# Exploring side-chain replacements in a minibinder against a UPF0235 protein

The target was the bacterial UPF0235 protein AUI53_06275, or possibly one domain of it. The binding site combined its N-terminal loop and strand with its C-terminal helix and tail.

Target sequence: MLEMQEKNGAVIVGVRVQPRASRNEIAGEWEGALRVRLQVPPVDDRANEALIEFLARILKISRSAVRILSGERSRTKRVELSGVMPQQVVALLVHEA

Starting minibinder, 93 residues: DDARIRRLQIRIMSRMAELFKHVARTGKPATRAERQRVMAETRRIFRENGVTPAEKQRIKRVLKQFLGIFHAITSNPLLKQLADQLKALTDKL

The predicted pose of the binder on its target:
């Protein structure tokens, strides 16, 4: 089950990044976090930029609405999504199959 | 409190999402028994967590929003049908 917090019109959710994937995609849920596969090498700067771009694209929000709060150098990150509801994040899990 | 209720909302939506994924994978409509099982689990969650009438209405509103969002974005007619069916059952909670 995804673990999410709501604060000031934003959602905070854990993200587990899997680099070196064949495509960018939502890969389900893992220990309360959203699993995200990224088509990048496991370099901190590139992985973070790719994550922000991917989440902004699939949620149809600006890149500035996606902020990495912690875990910049970790596969497991806390991410803030401004203007997003928890319902929208849960809906991302349905099309992974 | 808000965090408690949010956790329950996410738990129920996640159970609904599991049924949607099952229908997407099988290409077959959800059975009446499968839909009723989701609703029975939802009622059990309400009982076991002492959900008040006011809290229930808050949860139902979020569940209907979730189902409406998903209905709007999916192109799969079986998933649209399931969203409508679960929305109608949610109204009866």
């Amino acid at each position: 089950m995804l673990e999410m917090q709501e604060k000031n019109g934003a959602v905070i959710v854990g993200v587990r990044v899997q680099p070196r994937a064949s495509r960018n995609e939502i890969a389900g849920e893992w220990e309360g976090a959203l699993r995200v596969r990224l088509q990048v090498p496991p370099v901190d700067d590139r992985a973070n930029e790719a994550l922000i771009e991917f989440l902004a694209r699939i949620l149809k929000i600006s890149r500035s609405a996606v902020r990495i709060l912690s875990g910049e150098r970790s596969r497991t990150k806390r991410v803030e999504l401004s203007g997003v509801m928890p319902q929208q994040v849960v809906a991302l899990l349905v099309h992974e199959a | 409190d808000d965090a408690r209720i949010r956790r329950l909302q996410i738990r129920i939506m996640s159970r609904m999402a599991e049924l949607f994924k099952h229908v997407a994978r099988t290409g077959k409509p959800a059975t009446r028994a499968e839909r009723q099982r989701v609703m029975a689990e939802t009622r059990r969650i309400f009982r076991e967590n002492g959900v008040t009438p006011a809290e229930k209405q808050r949860i139902k509103r979020v569940l209907k929003q979730f189902l409406g969002i998903f209905h709007a974005i999916t192109s799969n007619p079986l998933l649209k049908q399931l969203a409508d069916q679960l929305k109608a059952l949610t109204d009866k909670l």

All structures here were predicted, and every binding outcome was computed from their interfaces rather than measured. Each trial was compared with the parent sequence, the best design up to that point, and replacements were carried forward only where stated.

## 1. R6D

R6D, in the binder's first helix, was predicted to diminish binding sharply. Arg6 had formed a salt bridge with target Glu6, whereas the aspartate variant could not be placed reliably on the target. Repulsion between neighbouring negative charges was a plausible cause.

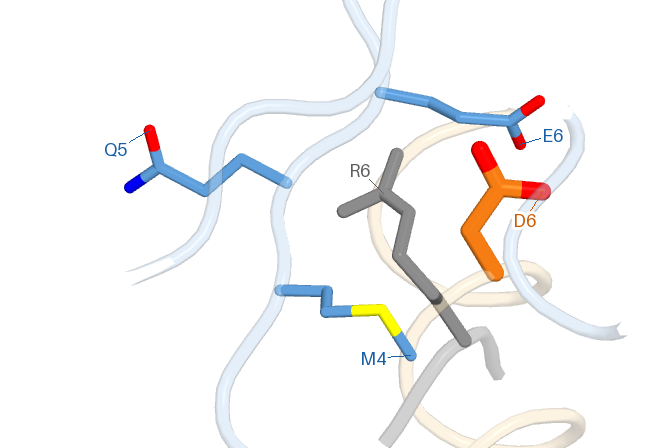
R6D beside target Met4, Gln5 and Glu6, with the old side chain in gray, the new one in orange and target residues in blue. Dashes in these pictures mark polar contacts in a single prediction; the text counts only contacts that most of the models share.

## 2. F66M

Computed binding fell steeply with F66M, in the binder's third helix. Phe66 had rested against Gln87, Val90 and Ala91 of the target helix, and with methionine no dependable complex emerged. Methionine is also hydrophobic, so the site probably needed the broad, rigid shape of the ring as well.

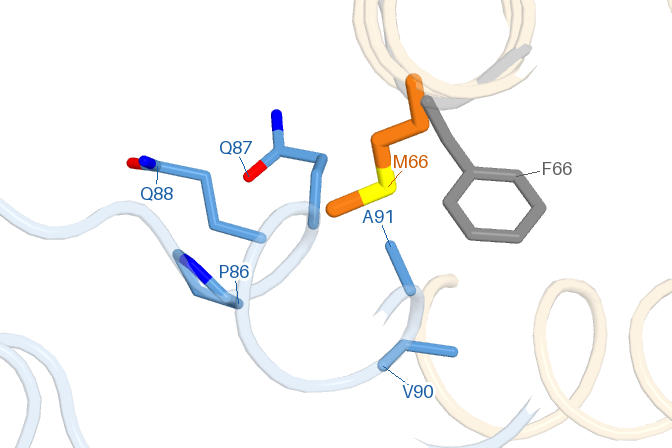
F66M laid onto the parent's pose, near target Gln87, Val90 and Ala91.

## 3. R6L

Back in the first helix, R6L gave much higher predicted affinity. Leucine gave up the salt bridge but stayed against target Glu6 and also reached Gln5 and Pro86. A compact nonpolar group spanning the target's strand and the start of its helix was apparently worth more than the charge pair. R6L entered the parent sequence.

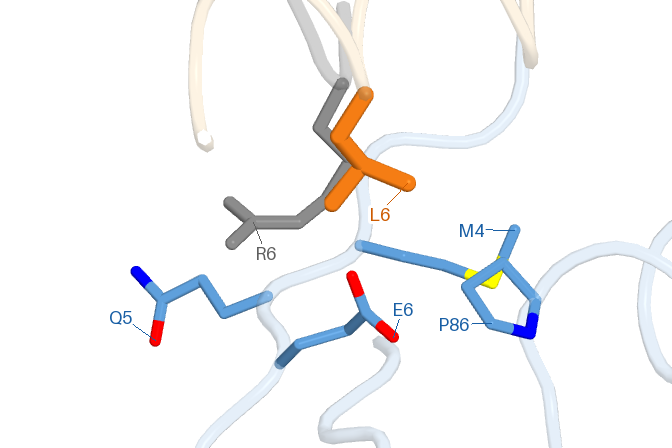
R6L with target Met4, Gln5, Glu6 and Pro86.

## 4. R7V

The neighbouring replacement R7V was predicted to be deleterious. Both arginine and valine only grazed target Met1, so the contacts did not explain the decline. Valine's lower preference for helices may have played a part.

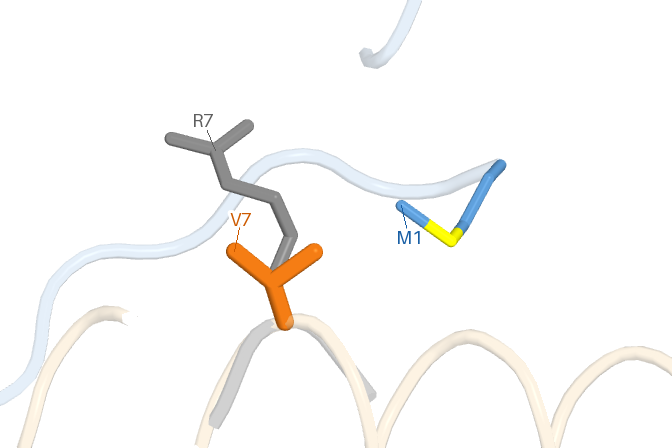
R7V next to target Met1.

## 5. Q65N

Q65N, in the third helix, left computed binding about level. Glutamine and asparagine each made a hydrogen bond to target Gln87, suggesting that the amide could do the same job from a shorter side chain.

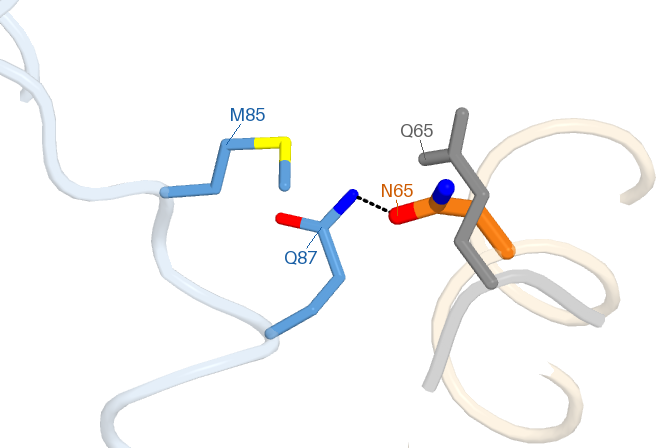
Q65N alongside target Met85 and Gln87.

## 6. F70W

Predicted affinity was lower with F70W, farther along the third helix. Phe70 had leaned on target Val94, while tryptophan met both Ala91 and Val94. The larger ring may have fitted awkwardly against the target helix, a reminder that added contact need not improve an interface.

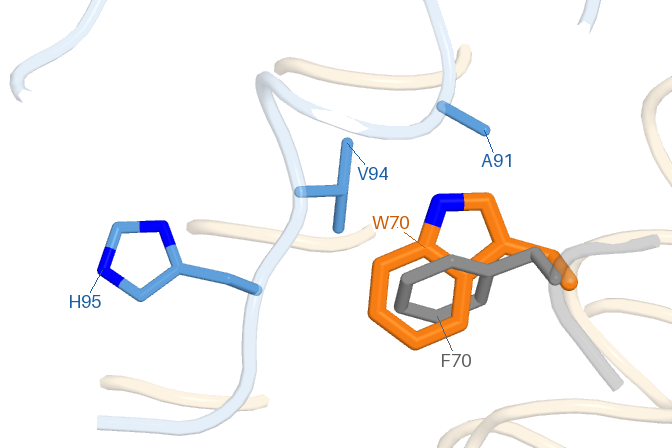
F70W facing target Ala91, Val94 and His95.

## 7. I73R

At the end of the third helix, I73R was predicted to boost binding. Isoleucine had lain against target His95, and arginine instead donated a hydrogen bond to the backbone of target Ala91. Carbonyls near a helix's C-terminal end often lack partners, which may have suited a long, positively charged donor. I73R joined R6L in the parent sequence.

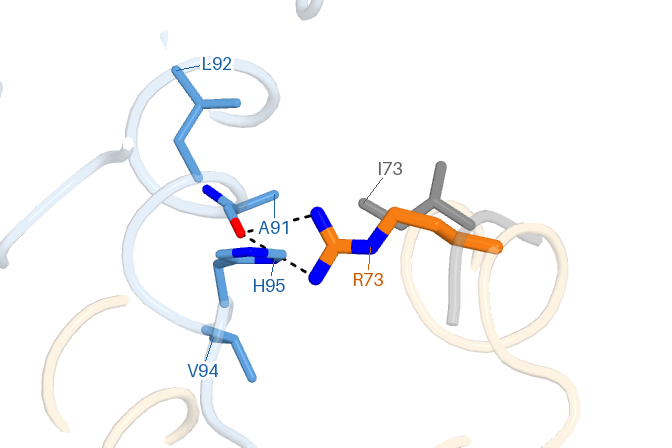
I73R among target Ala91, Leu92, Val94 and His95.

## 8. A17V

The first-helix replacement A17V was predicted to be neutral. Valine turned alanine's faint contact with target Val94 into a fuller one, but binder Lys21 lost its contact with target Leu93. The gain and loss may have cancelled.

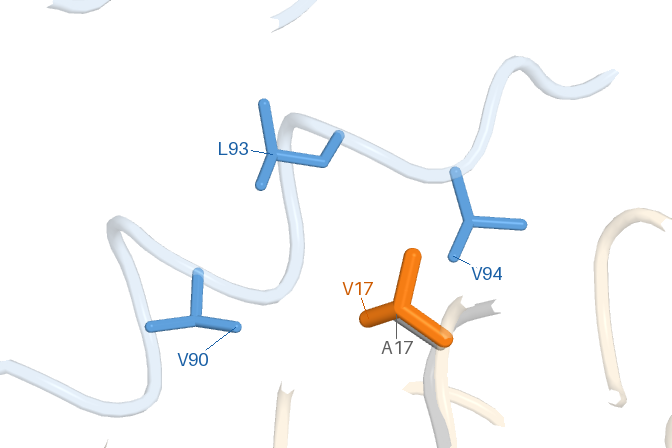
A17V near target Val90, Leu93 and Val94.

## 9. I10W

With I10W, also in the first helix, computed binding went far down. Ile10 had nestled among target Met1, Leu2 and Met4, and the tryptophan variant had no trustworthy bound arrangement. This hydrophobic patch probably lacked room for a rigid double ring.

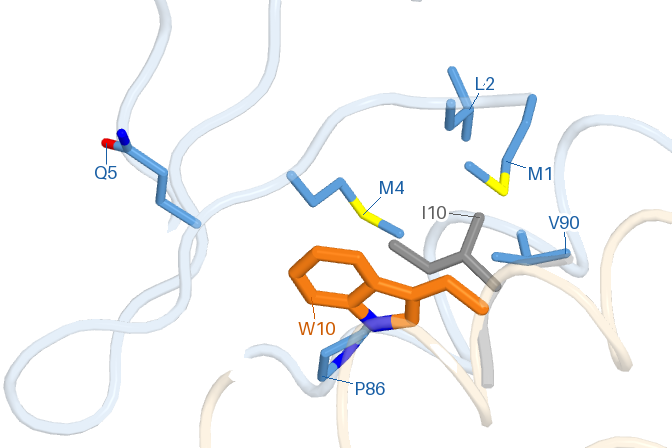
I10W with nearby target residues, including Met1, Leu2 and Met4.

## 10. I69T

I69T, in the third helix, lowered predicted affinity. Isoleucine had sat against target Gln87 and Gln88, while threonine kept no consistent contact, and binder Phe70 lost the contact it had by then with target Ala91. Binder Arg73 settled against Ala91 and gained a salt bridge to target Glu96, but these apparently did not make up for the missing nonpolar surface.

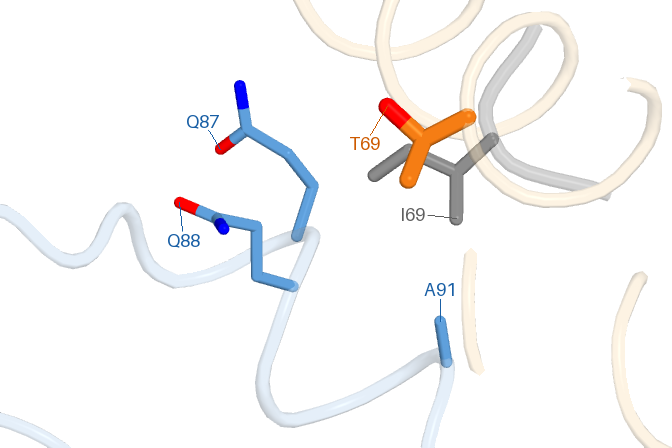
I69T opposite target Gln87, Gln88 and Ala91.

## 11. F66R

F66R was predicted to be strongly deleterious. The binder's ring had covered target Gln87, Val90 and Ala91, and with arginine the binding geometry became uncertain. Burying a charge there would be costly, though the similar result with methionine pointed to loss of the ring as the shared problem.

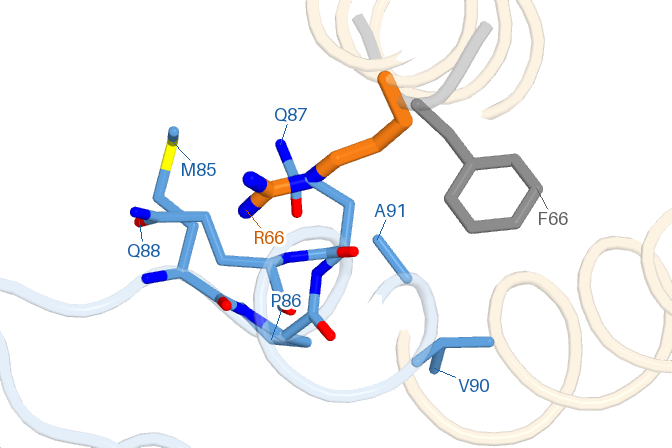
F66R superimposed on the parent's pose, by target Gln87, Val90 and Ala91.

## 12. F70A

Predicted affinity hardly moved with F70A. Phenylalanine had contacted target Ala91 and Val94, whereas alanine only brushed Val94. Meanwhile, binder Phe66 traded its contact with target Gln87 for one with Val94, perhaps compensating. Unlike the ring at position 66, this one appeared dispensable.

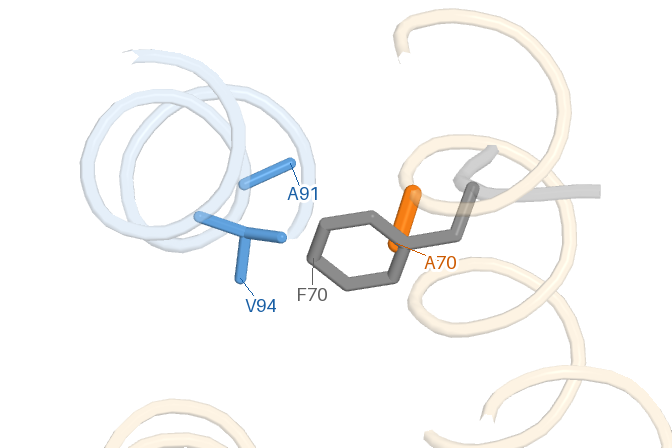
F70A beside target Ala91 and Val94.

## 13. R73L

Computed binding went down with R73L. The hydrogen bond to the backbone of target Ala91 gave way to a glancing contact, and binder Phe70 also lost its hold on Ala91. Leucine, like the original isoleucine, has no side-chain donor, which supported a role for that bond in this parent.

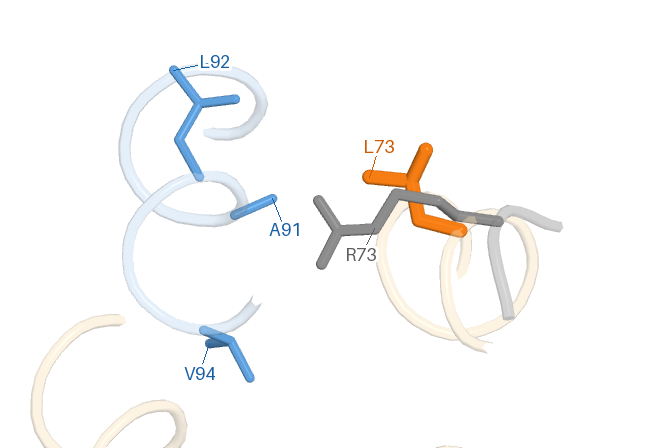
R73L with target Ala91, Leu92 and Val94.

## 14. R11K

In the first helix, R11K made little difference to computed binding. Lysine lay along target Met1 as arginine had, presumably because both offer a hydrocarbon stem with a positive tip.

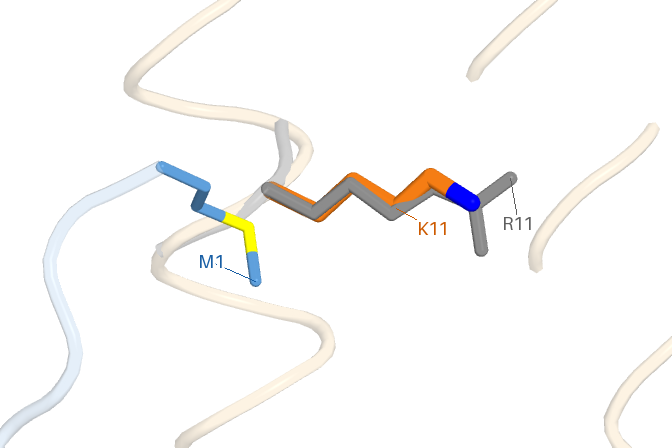
R11K alongside target Met1.

## 15. L6F and I69V

Together, L6F and I69V were predicted to diminish binding. Phe6 kept leucine's contacts with target Gln5, Glu6 and Pro86 and added Met4, but binder Ile10 lost touch with target Leu2. Val69 gave up target Gln87 and Gln88 and merely skimmed Met85, while binder Arg73 gained contact with Ala91. The loss at position 69 recalled I69T, but neither replacement was tested alone, so the blame could not be assigned.

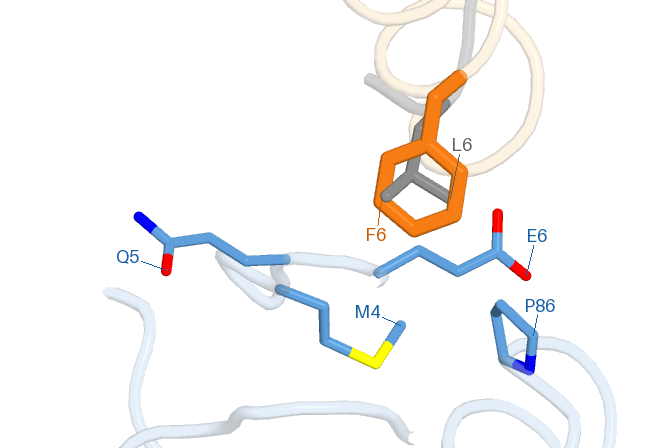
L6F near target Met4, Gln5, Glu6 and Pro86.

## 16. A17V and F70V

Pairing A17V with F70V was predicted to be beneficial. Val17 engaged target Leu93 and Val94, and Val70 preserved the ring's contacts with Ala91 and Val94. In the loop after the third helix, binder Ser75 gained backbone and side-chain hydrogen bonds to target Glu96. Binder Lys21 eased away from Leu93, and Arg73 lost its bond to Ala91.

A17V alone had been neutral, so F70V seemed necessary for the gain, though whether it was sufficient remained unknown. Two compact side chains around Val94 may have let the loop settle closer. Both entered the parent sequence.

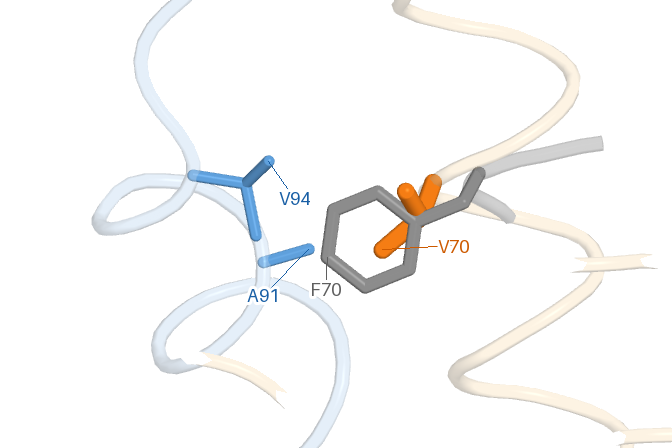
F70V facing target Ala91 and Val94.

## 17. K21V

K21V, in the first helix, was predicted to be neutral. Lys21 by then made only marginal contact with target Leu93, and valine was similarly peripheral to Leu93 and His95. There was probably little interaction to lose.

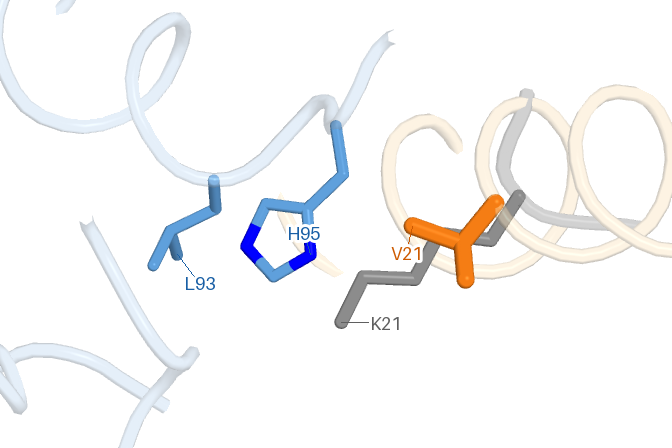
K21V by target Leu93 and His95.

## 18. V62A

Computed binding held steady with V62A in the third helix. Alanine still reached target Gln87, suggesting that valine's extra bulk was unnecessary. Farther away, binder Thr74 lost its contact with target Glu96 and Ser75 lost a hydrogen bond to it, at no evident cost.

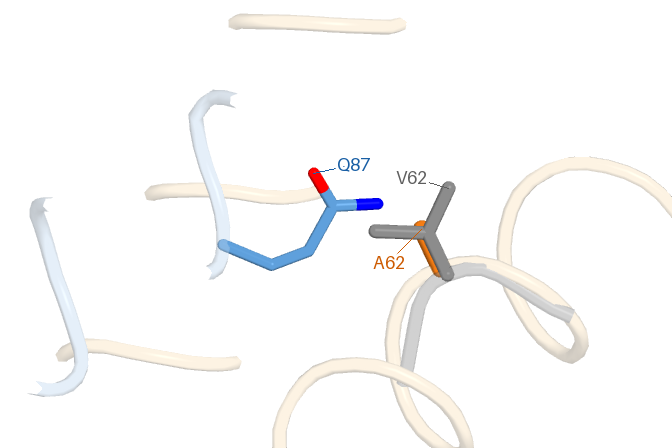
V62A next to target Gln87.

## 19. R11K and R73A

Combining R11K and R73A left predicted affinity about the same. Lys11 maintained the contact with target Met1. Arg73 had only lightly touched target Ile58, Ala91, Leu92 and Glu96, and Ala73 rested against His95, while binder Thr74 and Ser75 lost their contacts with Glu96. Arginine may have mattered less once its backbone hydrogen bond was gone, showing how a residue's value can depend on its neighbours.

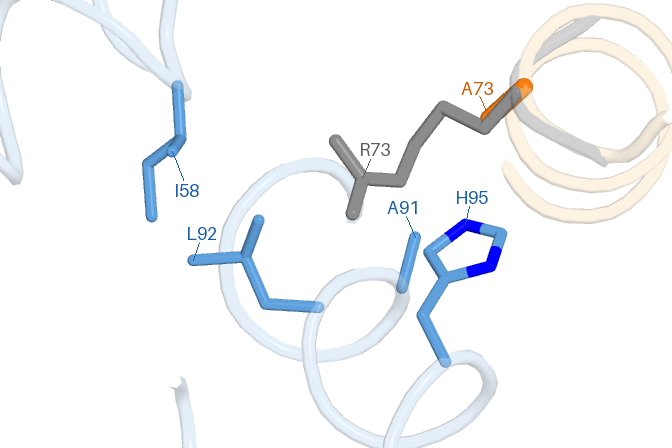
R73A among target Ile58, Ala91, Leu92 and His95.

## The resulting design

The best design overall came from trial 16 and carried R6L, A17V, F70V and I73R. Its predicted affinity was much higher than that of the start, and its interface was modelled with confidence.

Final sequence: DDARILRLQIRIMSRMVELFKHVARTGKPATRAERQRVMAETRRIFRENGVTPAEKQRIKRVLKQFLGIVHARTSNPLLKQLADQLKALTDKL

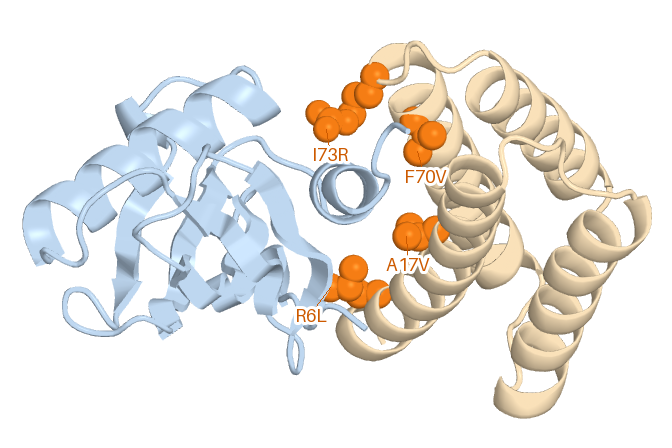
The whole final complex, with the target in pale blue, the binder in pale orange and side chains that differ from the start as orange spheres.

## What this target wants from a binder

At the target's N-terminal segment, the predictions favored medium-sized aliphatic side chains: binder Leu6 against Gln5 and Pro86, and Ile10 against Met1, Leu2 and Met4. Along the target helix, they favored the ring of binder Phe66 over Gln87, Val90 and Ala91, with nonpolar Ile69 beside it and the compact pair Val17 and Val70 around target Val94.

The edges were more forgiving. Binder positions 11, 21, 62 and 65 each tolerated the replacement tried, and the loop's hydrogen bonds to target Glu96 appeared expendable. Arg73 was preferred to isoleucine or leucine while it could reach the target backbone.

The predictions argued most strongly against aspartate at binder position 6, tryptophan at 10, and methionine or arginine at 66. Valine at 7, threonine at 69, tryptophan at 70 and the pairing of L6F with I69V were also disfavored.